# Design review: a minibinder against EngB

Target, the probable GTP-binding protein EngB from Gammaproteobacteria: MAQAPPDRGREVAFAGRSNAGKSSALNVICAQRNLARTSKTPGRTRLINFFSVTEDTRLVDLPGYGYAKVSQKTKEEWQQHLADYLERRRSLAGLVVLMDIRHPLTDYDMQILQWAAAGELPVHVLLTKADKLKRGPAKAALLGVRKALEEAGIPATVQLFSALKRTGVDEVRARLDDWLGLE

Starting design, a 68-residue minibinder: EDVEEIFELDPDDEEEMKVLLKILESILNFLRRRIKDGGLSPEQLAVLKKFYKEILDIYESILEWFEQ

Here is the predicted structure of the unmutated complex.
């Protein structure tokens, strides 16, 4: 937070449990953009990374959550940093939440979704690693998660995604362009 | 609403059924937590409980099918 870019323009953040495939997703989504890291938050084992898209637009890589090899204190510090960012960052235009399609809607996912909903922050969910499932279970996950969020009063859009097979890349890119005010 | 027809399930694929049960379990856990957390209107709560029961019925049907 202290080393973040000025809070101007628009940015979209990416959040997800450790091992939900966030790094792979960002790499695939940004493959043809040659993005450079513009800043990090200092001094912790968990960092928020900012990547310029244009002079006034950014993608933000939030630290993974739910990683089993961290202390309870470190986990609480990560949660506080995430809550502070979501509460205070005015240029934040949307949040992409990555969930492994085989383990959607974990306790940590619910916490982030509730924070986003409280702040009226738009949310787009990627059900990652969709290539791991046959069509039936993948459809069940998509429709089930979408309806669960709707019935829970948590506004969000939901899509399937696979970094390996590049499933859904154009759809999430279109969402990002819309949120960032790009053509 | 017959979830099995919509999802094109393969009854002979045990791994597919196990994965589906895990997905449904995750959804059930989420709905249960949302119901417990409060802050919902009576109308929202009724809709959520109805959906929870629908998913639970599907989950139990698949579990019984799998065990036969």
């Amino acid at each position: 937070m202290a080393q973040a870019p000025p809070d101007r323009g628009r940015e979209v953040a990416f959040a997800g449990r450790s091992n939900a495939g966030k790094s792979s997703a960002l790499n695939v989504i940004c493959a043809q953009r040659n993005l450079a890291r513009t800043s990090k938050t200092p001094g912790r084992t968990r960092l928020i990374n900012f990547f310029s898209v244009t002079e006034d637009t950014r993608l933000v890589d939030l630290p993974g959550y739910g990683y089993a090899k961290v202390s309870q204190k470190t986990k609480e510090e990560w949660q506080q940093h995430l809550a502070d960012y979501l509460e205070r960052r005015r240029s934040l235009a949307g949040l992409v939440v990555l969930m492994d399609i085989r383990h959607p809607l974990t306790d940590y996912d619910m916490q982030i979704l509730q924070w986003a909903a409280a702040g009226e922050l738009p949310v787009h969910v990627l059900l990652t690693k969709a290539d791991k499932l046959k069509r039936g279970p993948a459809k069940a996950a998509l429709l089930g998660v979408r309806k669960a969020l709707e019935e829970a009063g948590i506004p969000a859009t939901v899509q399937l995604f696979s970094a390996l097979k590049r499933t859904g890349v154009d759809e999430v890119r279109a969402r990002l362009d819309d949120w960032l005010g790009l053509e | 609403e017959d979830v099995e027809e919509i999802f094109e399930l393969d009854p002979d694929d045990e791994e597919e059924m196990k994965v589906l049960l895990k997905i449904l379990e995750s959804i059930l856990n989420f709905l249960r937590r949302r119901i417990k957390d409060g802050g919902l209107s009576p109308e929202q709560l009724a809709v959520l409980k109805k959906f929870y029961k629908e998913i639970l019925d599907i989950y139990e049907s698949i579990l019984e099918w799998f065990e036969q």

The site centres on the target helix from G136 to A152 and the neighbouring stretch from R102 to Q114. Binder helix 2 lies across both, placing F30 among target L105, M110, A148, L149, A152 and I154. Binder helix 1 meets target K139 and A140, while helix 3 approaches target K147 and E151.

All structures and binding effects here are computed estimates that await experimental confirmation.

## Trial 1: F7V+I27M

With binder substitutions F7V+I27M, predicted binding is weaker than for the starting design. F7 rests against target K139 and A140, contacts that the shorter valine loses. M27 lies against target G144 as isoleucine does. The missing ring is a plausible cause, though neither substitution is tested alone.

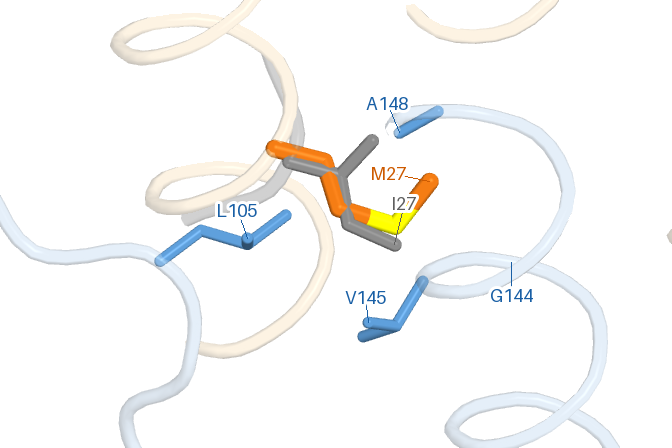
I27M beside target L105, G144, V145 and A148, with the old side chain gray, the new one orange and target residues blue. Throughout, dashed lines are the polar contacts of just the one model drawn; the text follows the consensus of the predictions, so the two can differ.

## Trial 2: E16F+R34V

E16F+R34V is predicted to destabilize the complex greatly. F16 keeps contact with target P137 and adds G136. V34 still touches target A152 but loses arginine's hydrogen bond to that backbone and its contact with M110, suggesting that reach and a hydrogen-bond donor matter here.

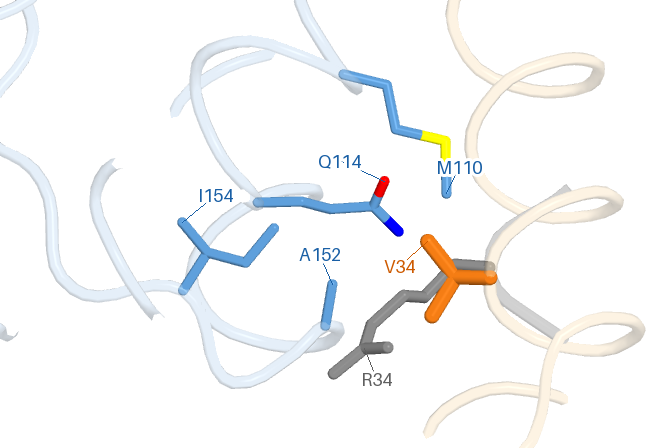
R34V with target M110, Q114, A152 and I154.

## Trial 3: E8A+V19Q

The E8A+V19Q variant is expected to be a stronger binder and becomes the running best. Q19 retains valine's contact with target L133, adds P137 and hydrogen-bonds to the K134 backbone. A8 gives up a salt bridge to target R135. An amide suits exposed loop backbone, which may outweigh that loss.

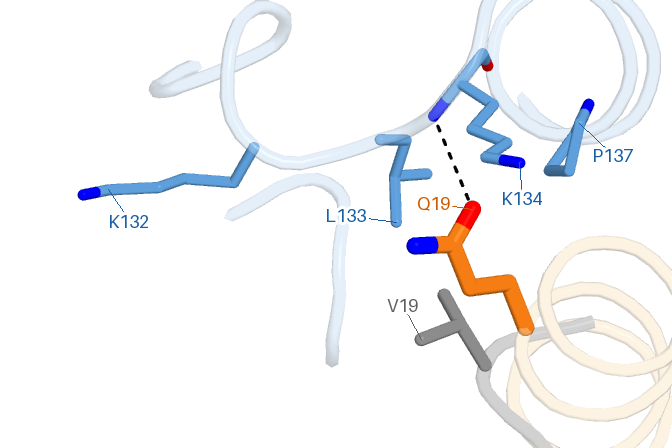
V19Q with target K132, L133, K134 and P137.

## Trial 4: F7S+F51M

F7S+F51M makes predicted binding weaker than for the running best. S7 loses the ring's contacts with target A140 and G144, and neighbouring binder I6 leaves target L143 and K147. M51 preserves contact with target K147, A148 and E151, so a loosened helix 1 is the likelier explanation.

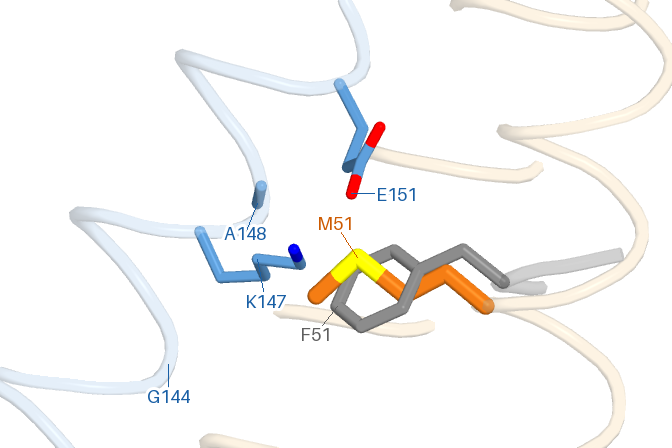
F51M with target G144, K147, A148 and E151.

## Trial 5: R33M+D37M+V47R

Together, R33M+D37M+V47R are predicted to stabilize the complex, and all are carried forward. M33 stays against target D107 and M110, without arginine's salt bridge to D107 or hydrogen bond to the L105 backbone. M37 trades a hydrogen bond to target Q114 for packing against M110 and Q114. R47 forms a salt bridge with target E151, which valine only grazes. Nonpolar cover over M110 may help, but the individual contributions are unresolved.

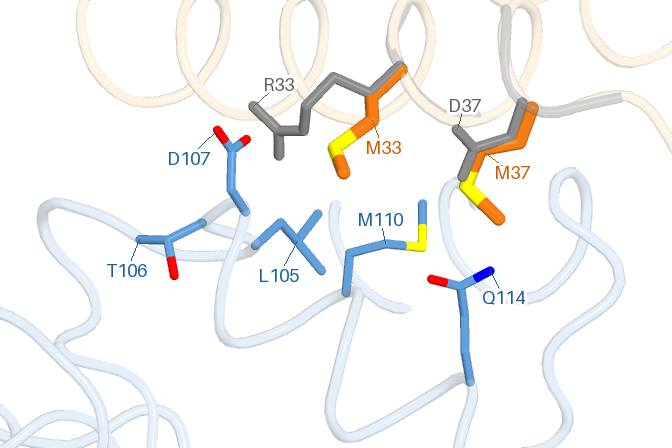
R33M+D37M with target L105, T106, D107, M110 and Q114.

## Trial 6: F7E+Q19S+S26K

F7E+Q19S+S26K is expected to give a weaker binder. E7 loses contact with target A140 and G144. S19 only brushes target L133 and P137 and lacks the hydrogen bond to the K134 backbone. K26 reaches target H103 as well as P104, apparently too little to compensate.

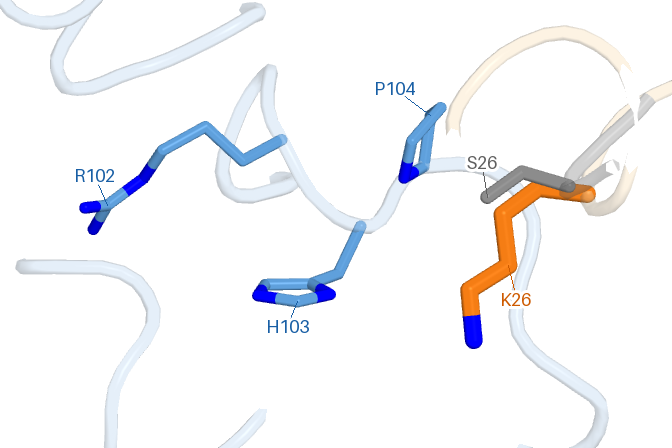
S26K with target R102, H103 and P104.

## Trial 7: Q19K+I23M+R47F

For Q19K+I23M+R47F, predicted binding is far weaker. The variant cannot be placed reliably on the target, so its contacts are unknown. In the running best, Q19 bonds to the target K134 backbone, I23 sits against target P137 and A141, and R47 pairs with target E151. Disturbing these together may be too much.

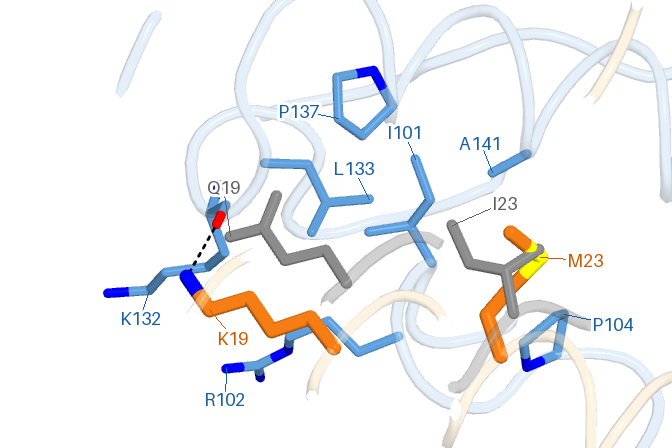
Q19K+I23M with target I101, R102, P104, K132, L133, P137 and A141.

## Trial 8: S26N+R34W+F51D

S26N+R34W+F51D is predicted to destabilize the complex. N26 adds target H103, and W34 keeps arginine's contacts, including the backbone hydrogen bond, while adding target Q114 and I154. D51 forms a salt bridge with target K147, but loses the ring's packing and puts negative charge near target E151. That exchange is the likeliest liability.

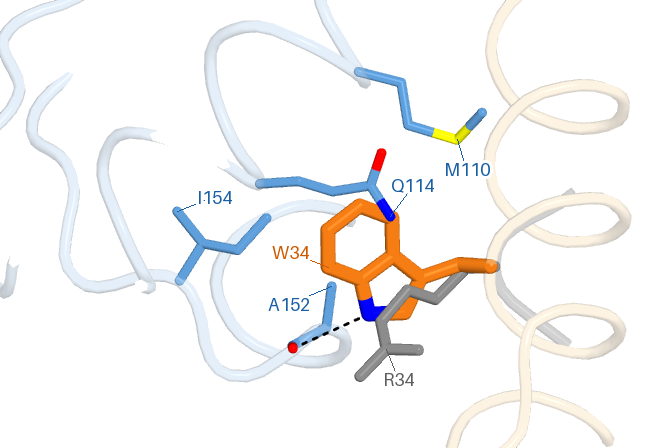
R34W with target M110, Q114, A152 and I154.

## Trial 9: E1N+E15Y

The E1N+E15Y design is expected to be a much weaker binder. N1 removes a like charge near target E150. Y15 loses glutamate's contact with target K134 and only skims K132; binder E16 also leaves K134, and F7 leaves target G144. An acidic neighbour may suit K134, but these contacts hardly explain so large a change.

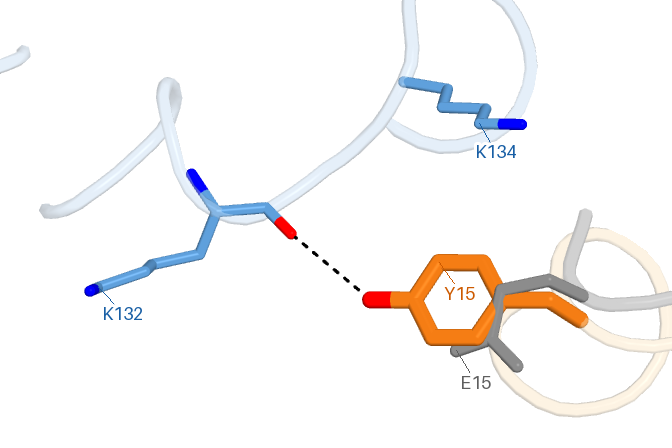
E15Y with target K132 and K134.

## Trial 10: L20E+I27F

After L20E+I27F, predicted binding is much weaker, and no reliable bound arrangement emerges. In the running best, L20 lies at the edge of target A140 and I27 rests on target G144. Glutamate may bring charge into a sheltered space, or the ring may crowd the helices where glycine lets them approach. Both ideas are conjecture.

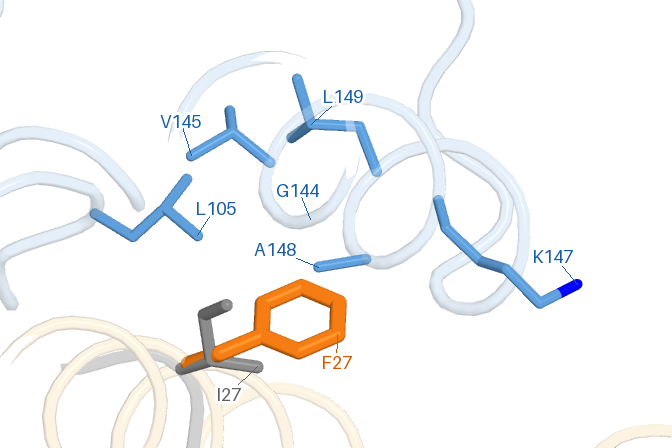
I27F, superimposed on the earlier design's pose, with target L105, G144, V145, K147, A148 and L149.

## Trial 11: Q19K+F30Y

Q19K+F30Y is predicted to destabilize the complex severely. K19 hydrogen-bonds to the backbone of target K132 instead of K134 and loses P137. Y30 keeps most of phenylalanine's neighbours but loses target I154. A hydroxyl is probably costly in this nonpolar pocket, although Q19K, shared with trial 7, could also be responsible.

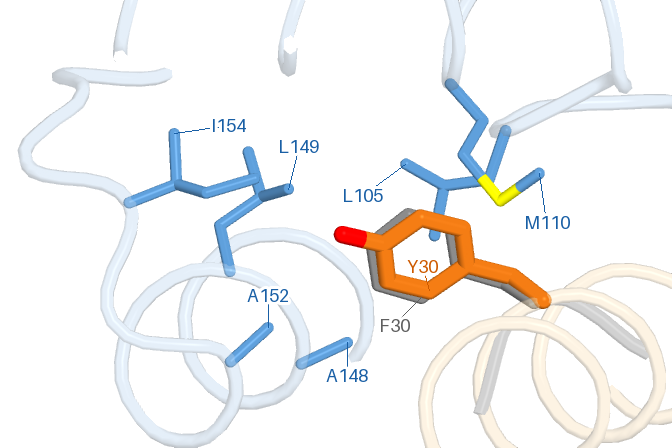
F30Y with target L105, M110, A148, L149, A152 and I154.

## Trial 12: L31D+F51R

L31D+F51R is expected to yield a far weaker binder. Both original side chains cover target A148. D31 scarcely reaches it, and R51 retains only target K147. Binder F7 also loses its target contacts. Charged groups probably make poor partners for the small hydrophobic surface of A148.

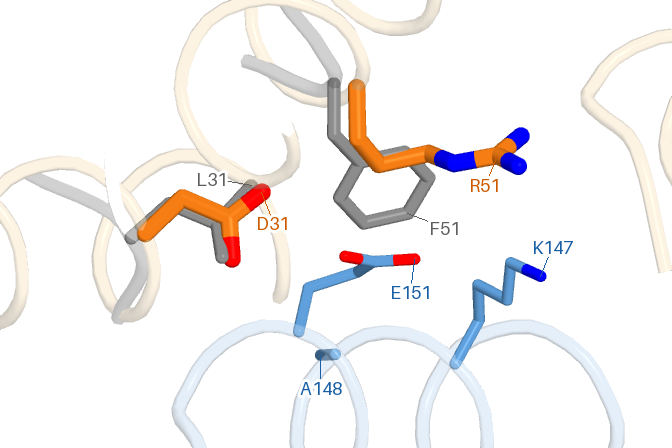
L31D+F51R with target K147, A148 and E151.

## Trial 13: K22P+S61K

With K22P+S61K, predicted binding is stronger, giving a new running best. K22 only grazes target R102, and P22 only grazes R102 and H103. Position 61 has no persistent target contact in either form. Binder I6 gains target A140, and L20 replaces I23 against target P137. Proline might shift helix 2, but the contacts do not clearly explain the gain.

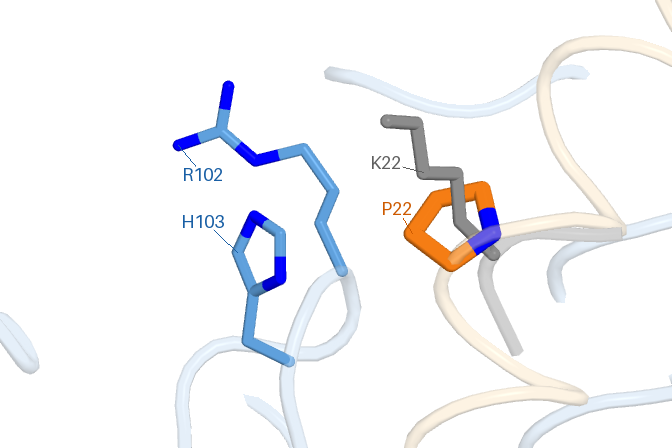
K22P with target R102 and H103.

## Trial 14: F30I+R47E

The pair F30I+R47E is predicted to destabilize the complex. I30 touches target L105, M110 and A148 but no longer reaches L149, A152 or I154. E47 replaces the salt bridge to target E151 with a nearby like charge. An underfilled pocket and repulsion may both contribute.

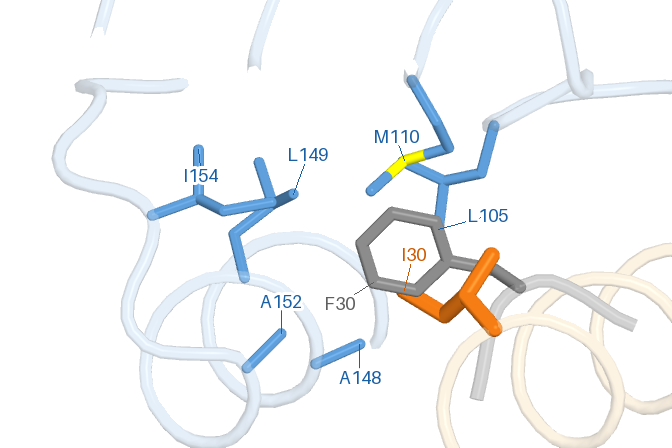
F30I with target L105, M110, A148, L149, A152 and I154.

## Trial 15: E14K+R34P

E14K+R34P leaves predicted binding weaker. Neither residue at position 14 holds a target contact. P34 stays against target M110 and A152 but cannot donate the hydrogen bond to the A152 backbone. Binder M33 loses target D107, and M37 loses target M110 and Q114, suggesting that proline distorts this end of helix 2.

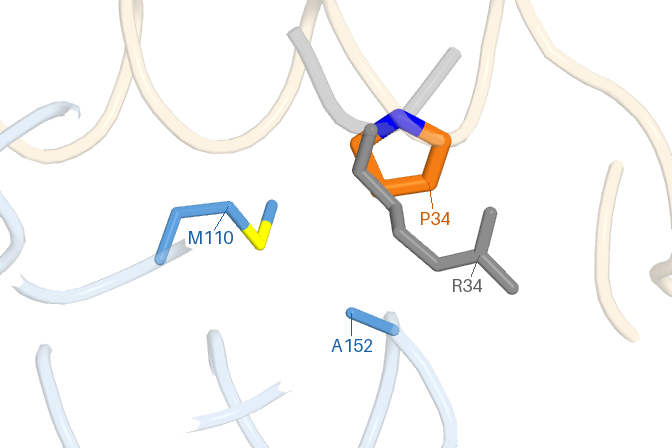
R34P with target M110 and A152.

## Trial 16: L9I+R47M

With L9I+R47M, predicted binding is essentially unchanged, and the running best stays. Position 9 makes no lasting target contact either way. M47 loses the salt bridge and only brushes target E151. That bridge therefore seems to contribute little, perhaps because water competes for both charges.

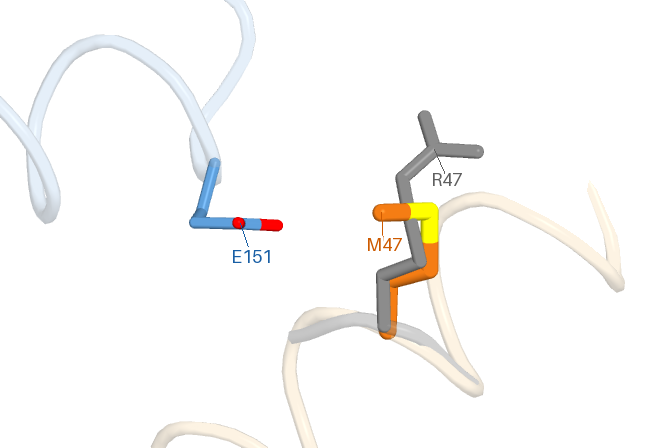
R47M with target E151.

## The final design

The overall best comes from trial 13 and carries E8A+V19Q+K22P+R33M+D37M+V47R+S61K. It is expected to be a far stronger binder than the starting design, and its interface is predicted with confidence.

Final sequence: EDVEEIFALDPDDEEEMKQLLPILESILNFLRMRIKMGGLSPEQLARLKKFYKEILDIYEKILEWFEQ

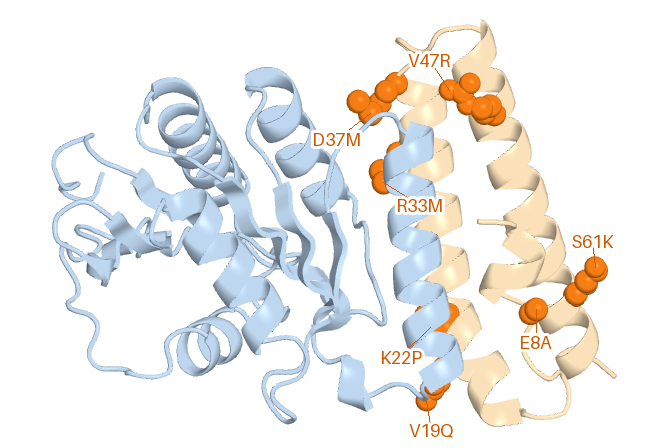
The whole final complex, with the target pale blue, the binder pale orange and side chains that differ from the start as orange spheres.

## What this target wants from a binder

The predictions favor a largely nonpolar face on binder helix 2, although every preference is inferred from combined substitutions. F30 fills the pocket between target L105, M110 and L149. I23 and I27 meet target A141 and G144, while L31 and helix 3's F51 cover target A148. Methionines at 33 and 37 extend the packing over target M110, and F7 holds helix 1 against target A140 and G144.

At the edges, the predictions favor side chains that reach the target backbone with hydrogen bonds: binder Q19 to K134, and binder R34 to A152. They also favor keeping acidic residues near target K134. Position 47 appears to accept arginine or methionine.

Designs fare worse in prediction when they include small or charged residues at 7, serine or lysine at 19, tyrosine or isoleucine at 30, or valine or proline at 34. The same caution applies to charge at 20, 31 or 51, a ring at 27, and acidic side chains facing target E151.